# Fitting an antibody Fv to a PglD N-terminal domain

This site posed a problem of mixed chemistry: a binder had to cover exposed hydrophobic side chains while accommodating the acidic groups and bare loop backbone beside them. The target was a PglD N-terminal domain-containing protein from Pseudonocardiaceae. All structures and binding changes here were computed predictions, not measurements.

Target sequence: MSANDEAGVAPILLLGTGDRAKAALAAVRKRPYTWIPVGFLDDDPAMHGKDVDGVPVLGAIDLVYELPDAGLVACDPGLRDRVLLPEERWVTP

Starting Fv: VH: QVQLVQSGAEVKKPGASVKVSCKASGYIRKILFINWVRQATGQGLEWMGWILLEVPNSGYAQKFQGRVTMTRNTSISTAYMELSSLRSEDTAVYYCARLVLISRGFILAYWGQGTTVTVSS VL: QSVLTQPPSVSAAPGQKVTISCSGSSSIFRRLAISWYQQLPGTAPKLLIYDNNKRPSGIPDRFSGSKSGTSATLGITGLQTGDEADYYCGTPDPFVALAQVFGGGTKLTVL

Predicted structure:
Amino acid sequence: MSANDEAGVAPILLLGTGDRAKAALAAVRKRPYTWIPVGFLDDDPAMHGKDVDGVPVLGAIDLVYELPDAGLVACDPGLRDRVLLPEERWVTP
Amino acid sequence: QVQLVQSGAEVKKPGASVKVSCKASGYIRKILFINWVRQATGQGLEWMGWILLEVPNSGYAQKFQGRVTMTRNTSISTAYMELSSLRSEDTAVYYCARLVLISRGFILAYWGQGTTVTVSS
Amino acid sequence: QSVLTQPPSVSAAPGQKVTISCSGSSSIFRRLAISWYQQLPGTAPKLLIYDNNKRPSGIPDRFSGSKSGTSATLGITGLQTGDEADYYCGTPDPFVALAQVFGGGTKLTVL
Repeated sequence: MSANDEAGVAPILLLGTGDRAKAALAAVRKRPYTWIPVGFLDDDPAMHGKDVDGVPVLGAIDLVYELPDAGLVACDPGLRDRVLLPEERWVTP
Repeated sequence: QVQLVQSGAEVKKPGASVKVSCKASGYIRKILFINWVRQATGQGLEWMGWILLEVPNSGYAQKFQGRVTMTRNTSISTAYMELSSLRSEDTAVYYCARLVLISRGFILAYWGQGTTVTVSS
Repeated sequence: QSVLTQPPSVSAAPGQKVTISCSGSSSIFRRLAISWYQQLPGTAPKLLIYDNNKRPSGIPDRFSGSKSGTSATLGITGLQTGDEADYYCGTPDPFVALAQVFGGGTKLTVL
């Protein structure tokens, strides 16, 4: 029996705060029984300390390596190429 | 092991402010989530908010909006919680705790020893 | 609105088993992982159980957790007088980023 069908709610980090960020967050929020958005990551230091629709921008994209238990959503598909991580980390909402 | 060491007890009059510190040690990390939780005598735990040590970001429980300010000094790995316009109801032990992400959510994995704040005339 | 309900107190004799319940008021709690915190008299809370049933290093296996639907249970076997404490369940707030929800706490008396 797969535990992931009954696993519970996983924390989600969203990569990027550009034009698609709000839509990506809205997609994550459509499944609150599956995902909890905990933060955005963006390499632009001007974004650090801001919020996107109530979700804080936590820091630069390389923080994914400090937070191995979070699922990842790339707000723009090219952002996946910014990090070297296994496919299992990525979530498509 | 992460350790959280808090500042000493405070006695304040109504209308004053108090600033509690929480120094983190035991790890060098790029990101450290500190939560603040208080507990009045004989009462339960009340979540107040969170702050990041490494990035100037924080979030407050609705109840404390307008009265709480969370700040940090990254060079000494220290978080601060300041509560203004104190009332007798703010008499409590104030804890800092480190939030850790886990696969199915997040938890308060390490707790400071607590700081007693007494508000009396 | 997120509410976790615990009995205010439980008691048992040394050597016995006790359970402490934690019930969520909303169906979303079926999906949320529950943690348990032990607060010994005059001390800070300490993480006792996380992810419903996992023990941090240093927590003896006589402490156990389980969850079914919106209800979680902390079990303590082989009760010792040193287990006399307040016990809190907790969970992520599903709607407020990085926020915690705590139960009201249960006082365990060992007599």

Numbering is sequential along each chain. Binder residues are marked VH or VL, and unmarked residues belong to the target. Each mutant was built on, and compared with, the current lead, initially the starting Fv.

## The His48 edge and the N-terminal loop

VH Val55Glu + VH Phe106Tyr was predicted to benefit binding. VH Val55 had rested against His48 and Leu58, whereas glutamate hydrogen-bonded to His48, a natural partner for a carboxylate. VH Tyr106 kept the ring contact with Val38. The new bond may explain the gain, but neither mutation was tested alone. Both were carried forward.

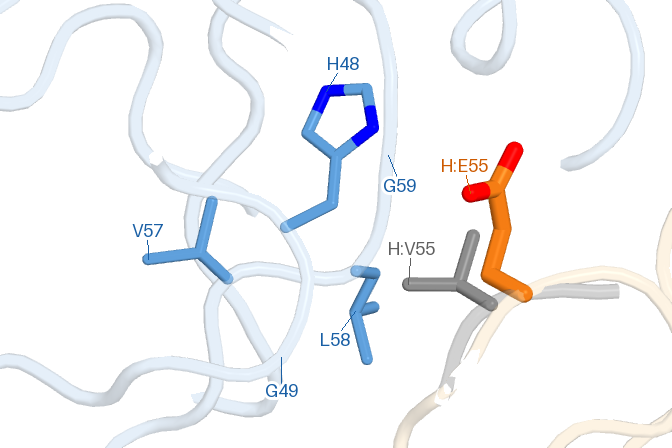
VH Val55Glu near His48 and Leu58, with the old side chain gray, the new one orange and target residues blue. Only one of the repeated predictions is pictured each time, with dashes for its possible hydrogen bonds; the text counts only contacts that most of the models share.

The mutant with VH Arg104Tyr + VL Leu98Trp was expected to bind less avidly than the current lead. Tyrosine lay against Gly8 and Ala10 but lacked arginine's hydrogen bonds to the Glu6 and Ala7 backbone. Tryptophan reached Leu58 and bonded to the Val38 backbone, while VH Tyr106 lost Val38 and VH Gly105 lost its bond to Val9. The losses apparently outweighed the gains, and the pair was dropped.

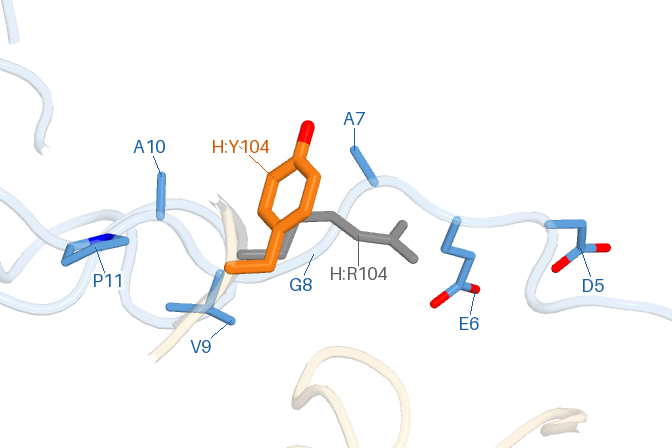
VH Arg104Tyr beside the target segment from Asp5 to Pro11.

Introduced into the current lead, VL Arg31Ile + VL Asp93Trp produced a loss in modelled binding and was set aside. Isoleucine kept the Tyr33 contact and the main-chain bond to Gly8, but not the one to Val9, which also lost touch with VL Leu32. The aspartate had grazed Ile36, while the bulky tryptophan found no steady partner.

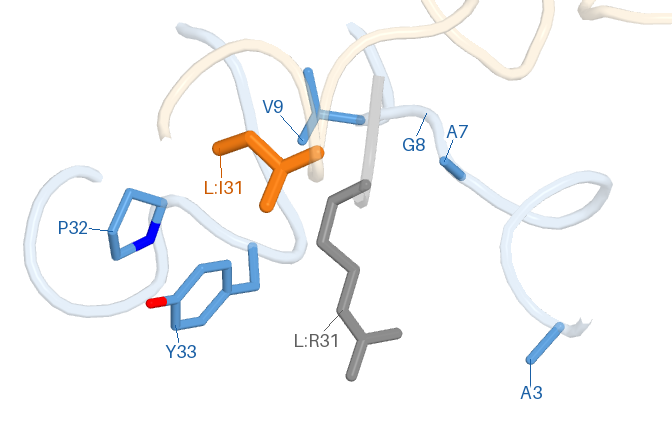
VL Arg31Ile near Gly8, Val9 and Tyr33.

## Around Asp69 and Leu67

With VH Ser103Lys + VL Asn52Phe, predicted affinity improved. Serine had only brushed the target, whereas the longer lysine lay against Asp69, plausibly helped by their opposite charges, although no salt bridge appeared. VL position 52 traded a glancing contact with Ala7 for one with Gly8. Both mutations joined the current lead.

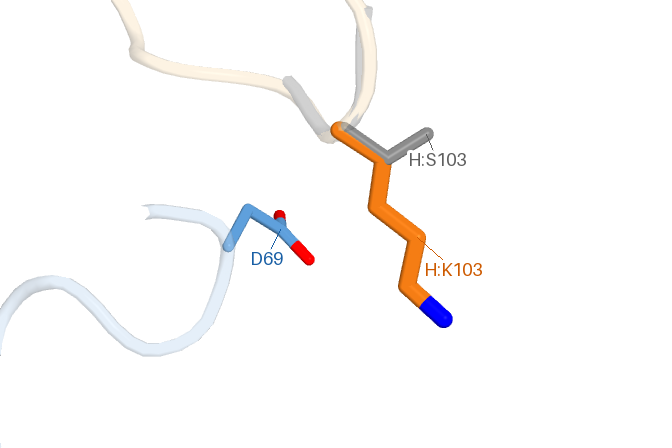
VH Ser103Lys beside Asp69.

VH Leu101Lys + VL Ser27Tyr was predicted to be severely detrimental and was discarded. Leucine had covered Leu67, and serine had hydrogen-bonded to Tyr33. The mutant could not be placed reliably on the target, so its contacts were unknown. Burying a charge against Leu67 could be costly, as could crowding Tyr33 with another ring.

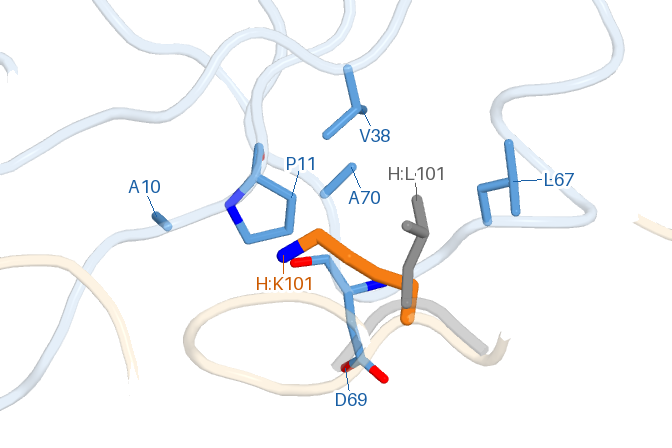
VH Leu101Lys laid onto the earlier design's pose, near Val38, Leu67 and Asp69.

## The light chain at Tyr33 and Ile36

The Fv carrying VL Arg31Ser + VL Asp93Ala was expected to bind more weakly and was not kept. Serine still touched Tyr33 and made a main-chain bond to Val9, while alanine, like aspartate, skimmed Ile36. However, VL Ser27 and VL Ile28 lost Tyr33, and VL Leu32 lost Val9. The cost may have arisen among these neighbours, even though VL Arg30 gained a Tyr33 contact.

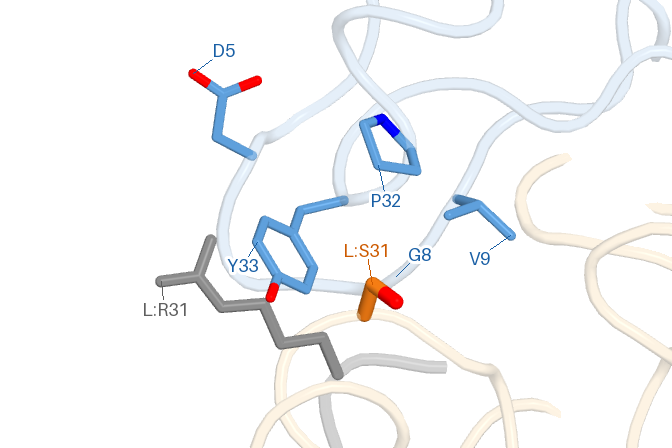
VL Arg31Ser near Val9 and Tyr33.

Introducing VH Ile31Val + VL Arg31Tyr produced no net change in computed binding, so the current lead stood. Valine preserved the hydrophobic contacts with Leu63 and Leu67 and also met Glu66. Tyrosine stayed against Tyr33 and made main-chain bonds to Gly8 and Val9, perhaps offsetting the lost bond between VL Ser27 and Tyr33.

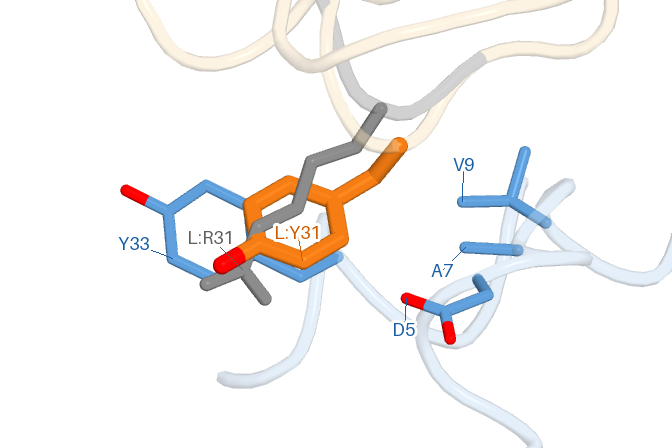
VL Arg31Tyr near Ala7, Val9 and Tyr33.

For VH Ile102Val + VL Pro94Leu, predicted affinity was essentially unaltered, and neither mutation was retained. VH position 102 remained at the fringe of Pro11 and Asp69. Leucine engaged Ile36 more fully than proline had, but contacts elsewhere were both gained and lost. Closer local packing did not add up to a better interface.

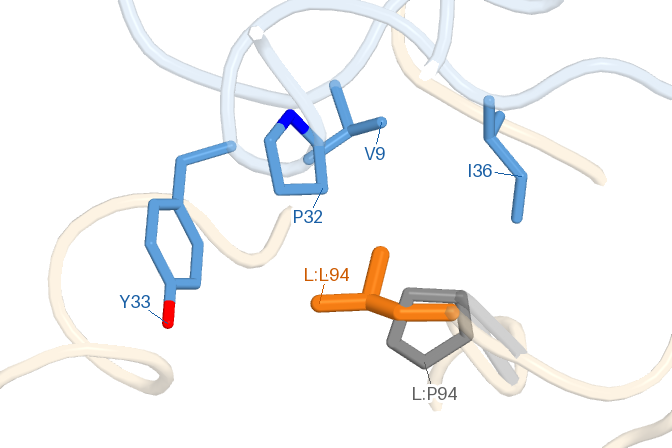
VL Pro94Leu beside Tyr33 and Ile36.

## The Leu58 patch and its surroundings

VH Phe33Tyr + VH Arg104His was strongly detrimental to modelled binding and was rejected. Tyrosine kept the Leu58 contact and added hydrogen bonds to the backbone of Gly49, Val57 and Leu58, while histidine touched Glu6 instead of Gly8. The binder shifted, however, separating VH Ile31 from Leu67, VH Trp50 from Pro56 and VH Leu52 from Leu58. The new polar bonds seemingly could not repay that lost hydrophobic packing.

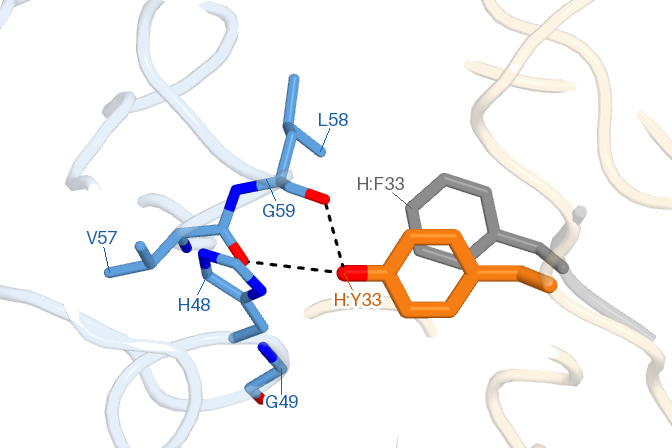
VH Phe33Tyr near Gly49, Val57 and Leu58, with the old binder laid onto the new pose.

The mutant with VH Phe33Leu + VL Ile28Arg was expected to bind about as avidly as the current lead, which stayed in place. Leucine gave up the ring's contact with Leu58, suggesting that this contact was dispensable here. Arginine met Pro32 and Tyr33 as isoleucine had, and VH Leu101 picked up Val38.

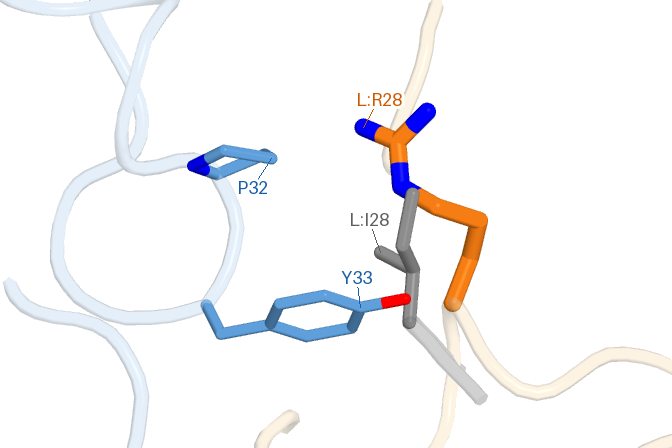
VL Ile28Arg beside Pro32 and Tyr33.

## The CDR-H3 loop

Placed in the current lead, VH Leu101Ile + VH Lys103Arg brought no appreciable change in predicted binding and was not adopted. Isoleucine contacted Pro11 and Val38 in place of Leu67, and arginine took over the contact with Asp69. Each mutation preserved its position's chemistry, hydrophobic or cationic, which probably explains the tolerance.

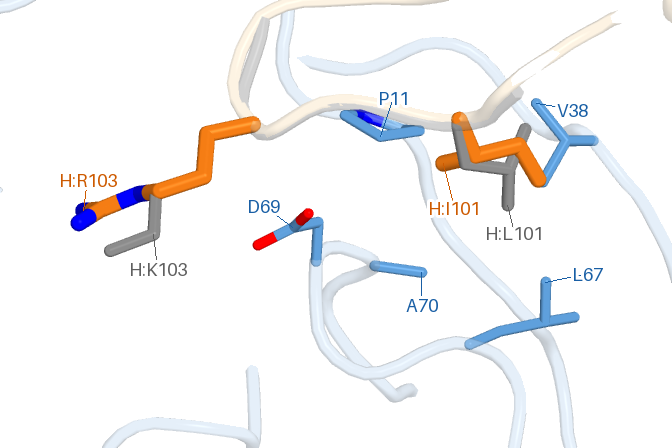
VH Lys103Arg and VH Leu101Ile among Pro11, Val38, Leu67 and Asp69.

With VH Gly105Phe + VL Asp93Ile, computed affinity was badly compromised, and the pair was dropped. Glycine had formed a main-chain hydrogen bond with Val9, whereas phenylalanine only skimmed Val9 and Pro11. Isoleucine lost aspartate's faint contact with Ile36, and VH Arg104 let go of Gly8. Having no side chain, glycine may have allowed the two backbones to approach closely.

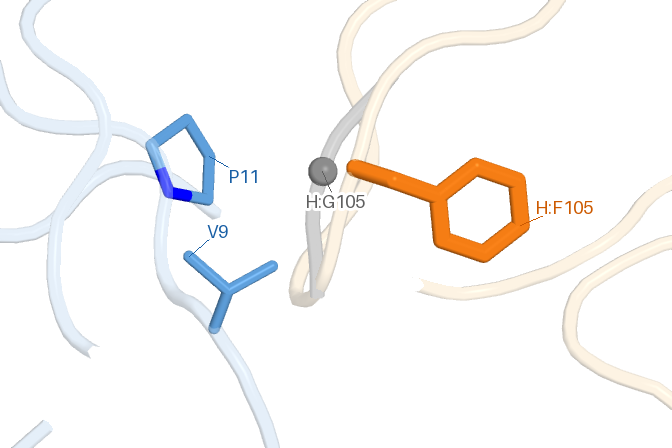
VH Gly105Phe near Val9 and Pro11.

## CDR-H2 and the neighbouring loops

VH Leu52Ile + VL Leu98Arg was predicted to harm binding greatly and was discarded. The leucines had covered Leu58 and Val38, respectively, and no trustworthy arrangement emerged for the mutant. A charge beside Val38 or altered branching beside Leu58 might have been responsible, but there were no contacts to distinguish these ideas.

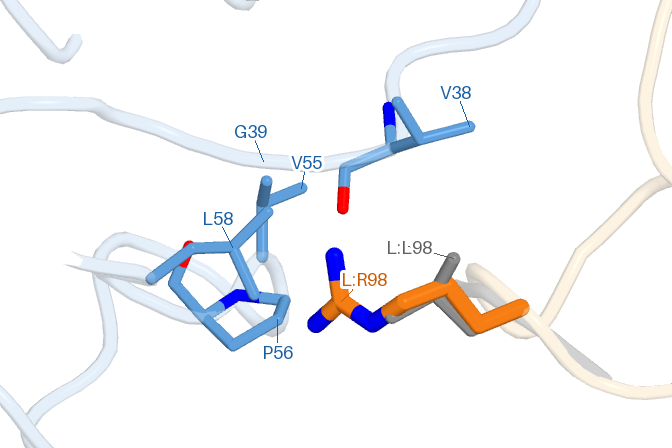
VL Leu98Arg laid onto the earlier design's pose, near Val38, Pro56 and Leu58.

The Fv with VH Leu52Met + VH Gly105Val was expected to bind far less avidly and was rejected. Methionine maintained the Leu58 contact, but valine lost the main-chain bond to Val9. Contacts from VH Lys30, VH Ile31 and VH Lys103 to Glu66, Leu67 and Asp69, respectively, also disappeared. A second large loss on replacing this glycine pointed to a need for smallness, though neither mutant isolated it.

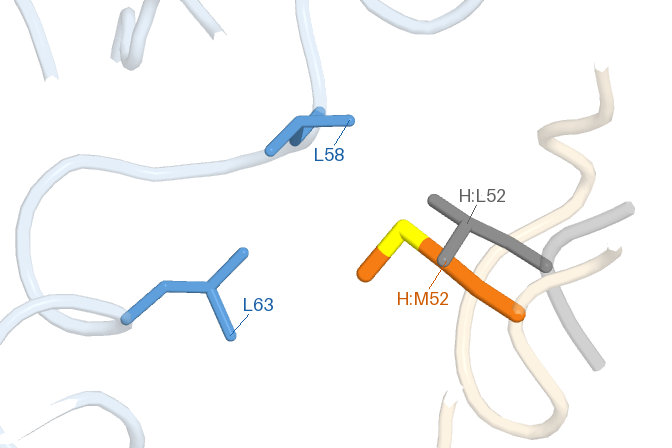
VH Leu52Met beside Leu58 and Leu63.

Introduced together, VH Arg29Ser + VH Asn57Ala produced a gain in modelled binding and entered the current lead. Arginine had scarcely reached Glu66, whereas serine hydrogen-bonded to it. Alanine surrendered asparagine's bond to the Val57 backbone, while adjacent VH Pro56 settled against His48. A short, well-placed hydroxyl may have served better than a flexible charge, but either mutation could have contributed.

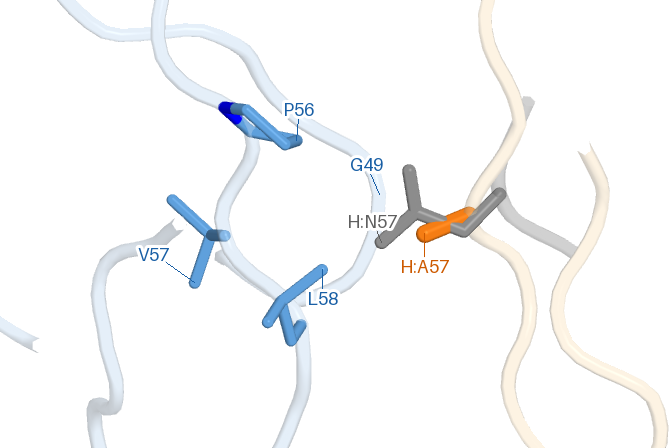
VH Asn57Ala near Gly49, Pro56 and Val57.

For VH Leu101Ile + VL Asp93Phe, predicted affinity was about the same, and the current lead was kept. Isoleucine held Val38 and Leu67 and added Pro11, while phenylalanine merely grazed Ile36, as aspartate had. VH Gly105 lost its bond to Val9 without a net penalty, so that bond alone probably did not explain the apparent preference for glycine.

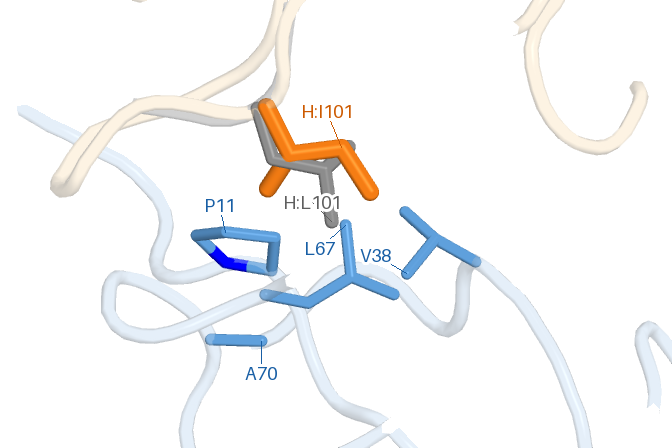
VH Leu101Ile among Pro11, Val38 and Leu67.

## The whole interface

The best design carried VH Arg29Ser + VH Val55Glu + VH Asn57Ala + VH Ser103Lys + VH Phe106Tyr + VL Asn52Phe. It was predicted to bind far better than the starting Fv, with a confidently modelled interface, although the early bond from VH Glu55 to His48 was no longer evident.

Final Fv: VH: QVQLVQSGAEVKKPGASVKVSCKASGYISKILFINWVRQATGQGLEWMGWILLEEPASGYAQKFQGRVTMTRNTSISTAYMELSSLRSEDTAVYYCARLVLIKRGYILAYWGQGTTVTVSS VL: QSVLTQPPSVSAAPGQKVTISCSGSSSIFRRLAISWYQQLPGTAPKLLIYDFNKRPSGIPDRFSGSKSGTSATLGITGLQTGDEADYYCGTPDPFVALAQVFGGGTKLTVL

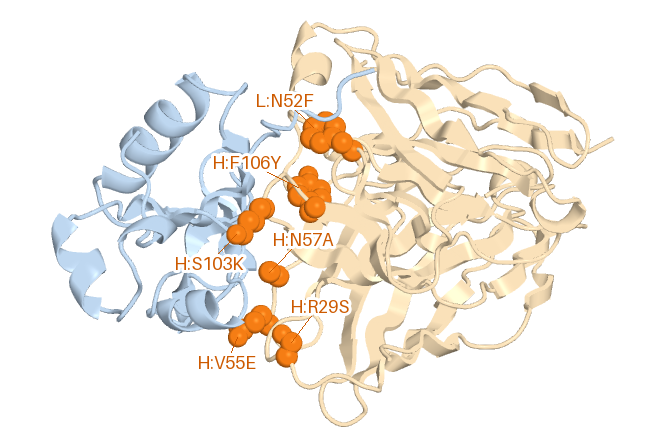
The final complex, with the target pale blue, the binder pale orange and side chains that differ from the start as orange spheres.

The predictions favored hydrophobic cover across the site: VH Trp50 and VH Leu52 on Leu58, VH Tyr106 and VL Leu98 on Val38, and aliphatic residues at VH 31 and VH 101 near Leu67. At the acidic edge they favored serine at VH 29 for Glu66, and lysine or arginine at VH 103 for Asp69. The target's N-terminal loop was best matched by VH Arg104 and VH Gly105, and Tyr33 by VL Ser27 together with a large residue, arginine or tyrosine, at VL 31.

The changes to avoid were a side chain at VH 105, a ring at VH 104, a positive charge at VH 101 or VL 98, and hydrogen bonds bought at the expense of hydrophobic packing. Because every mutation came with a partner, each of these preferences remains an inference.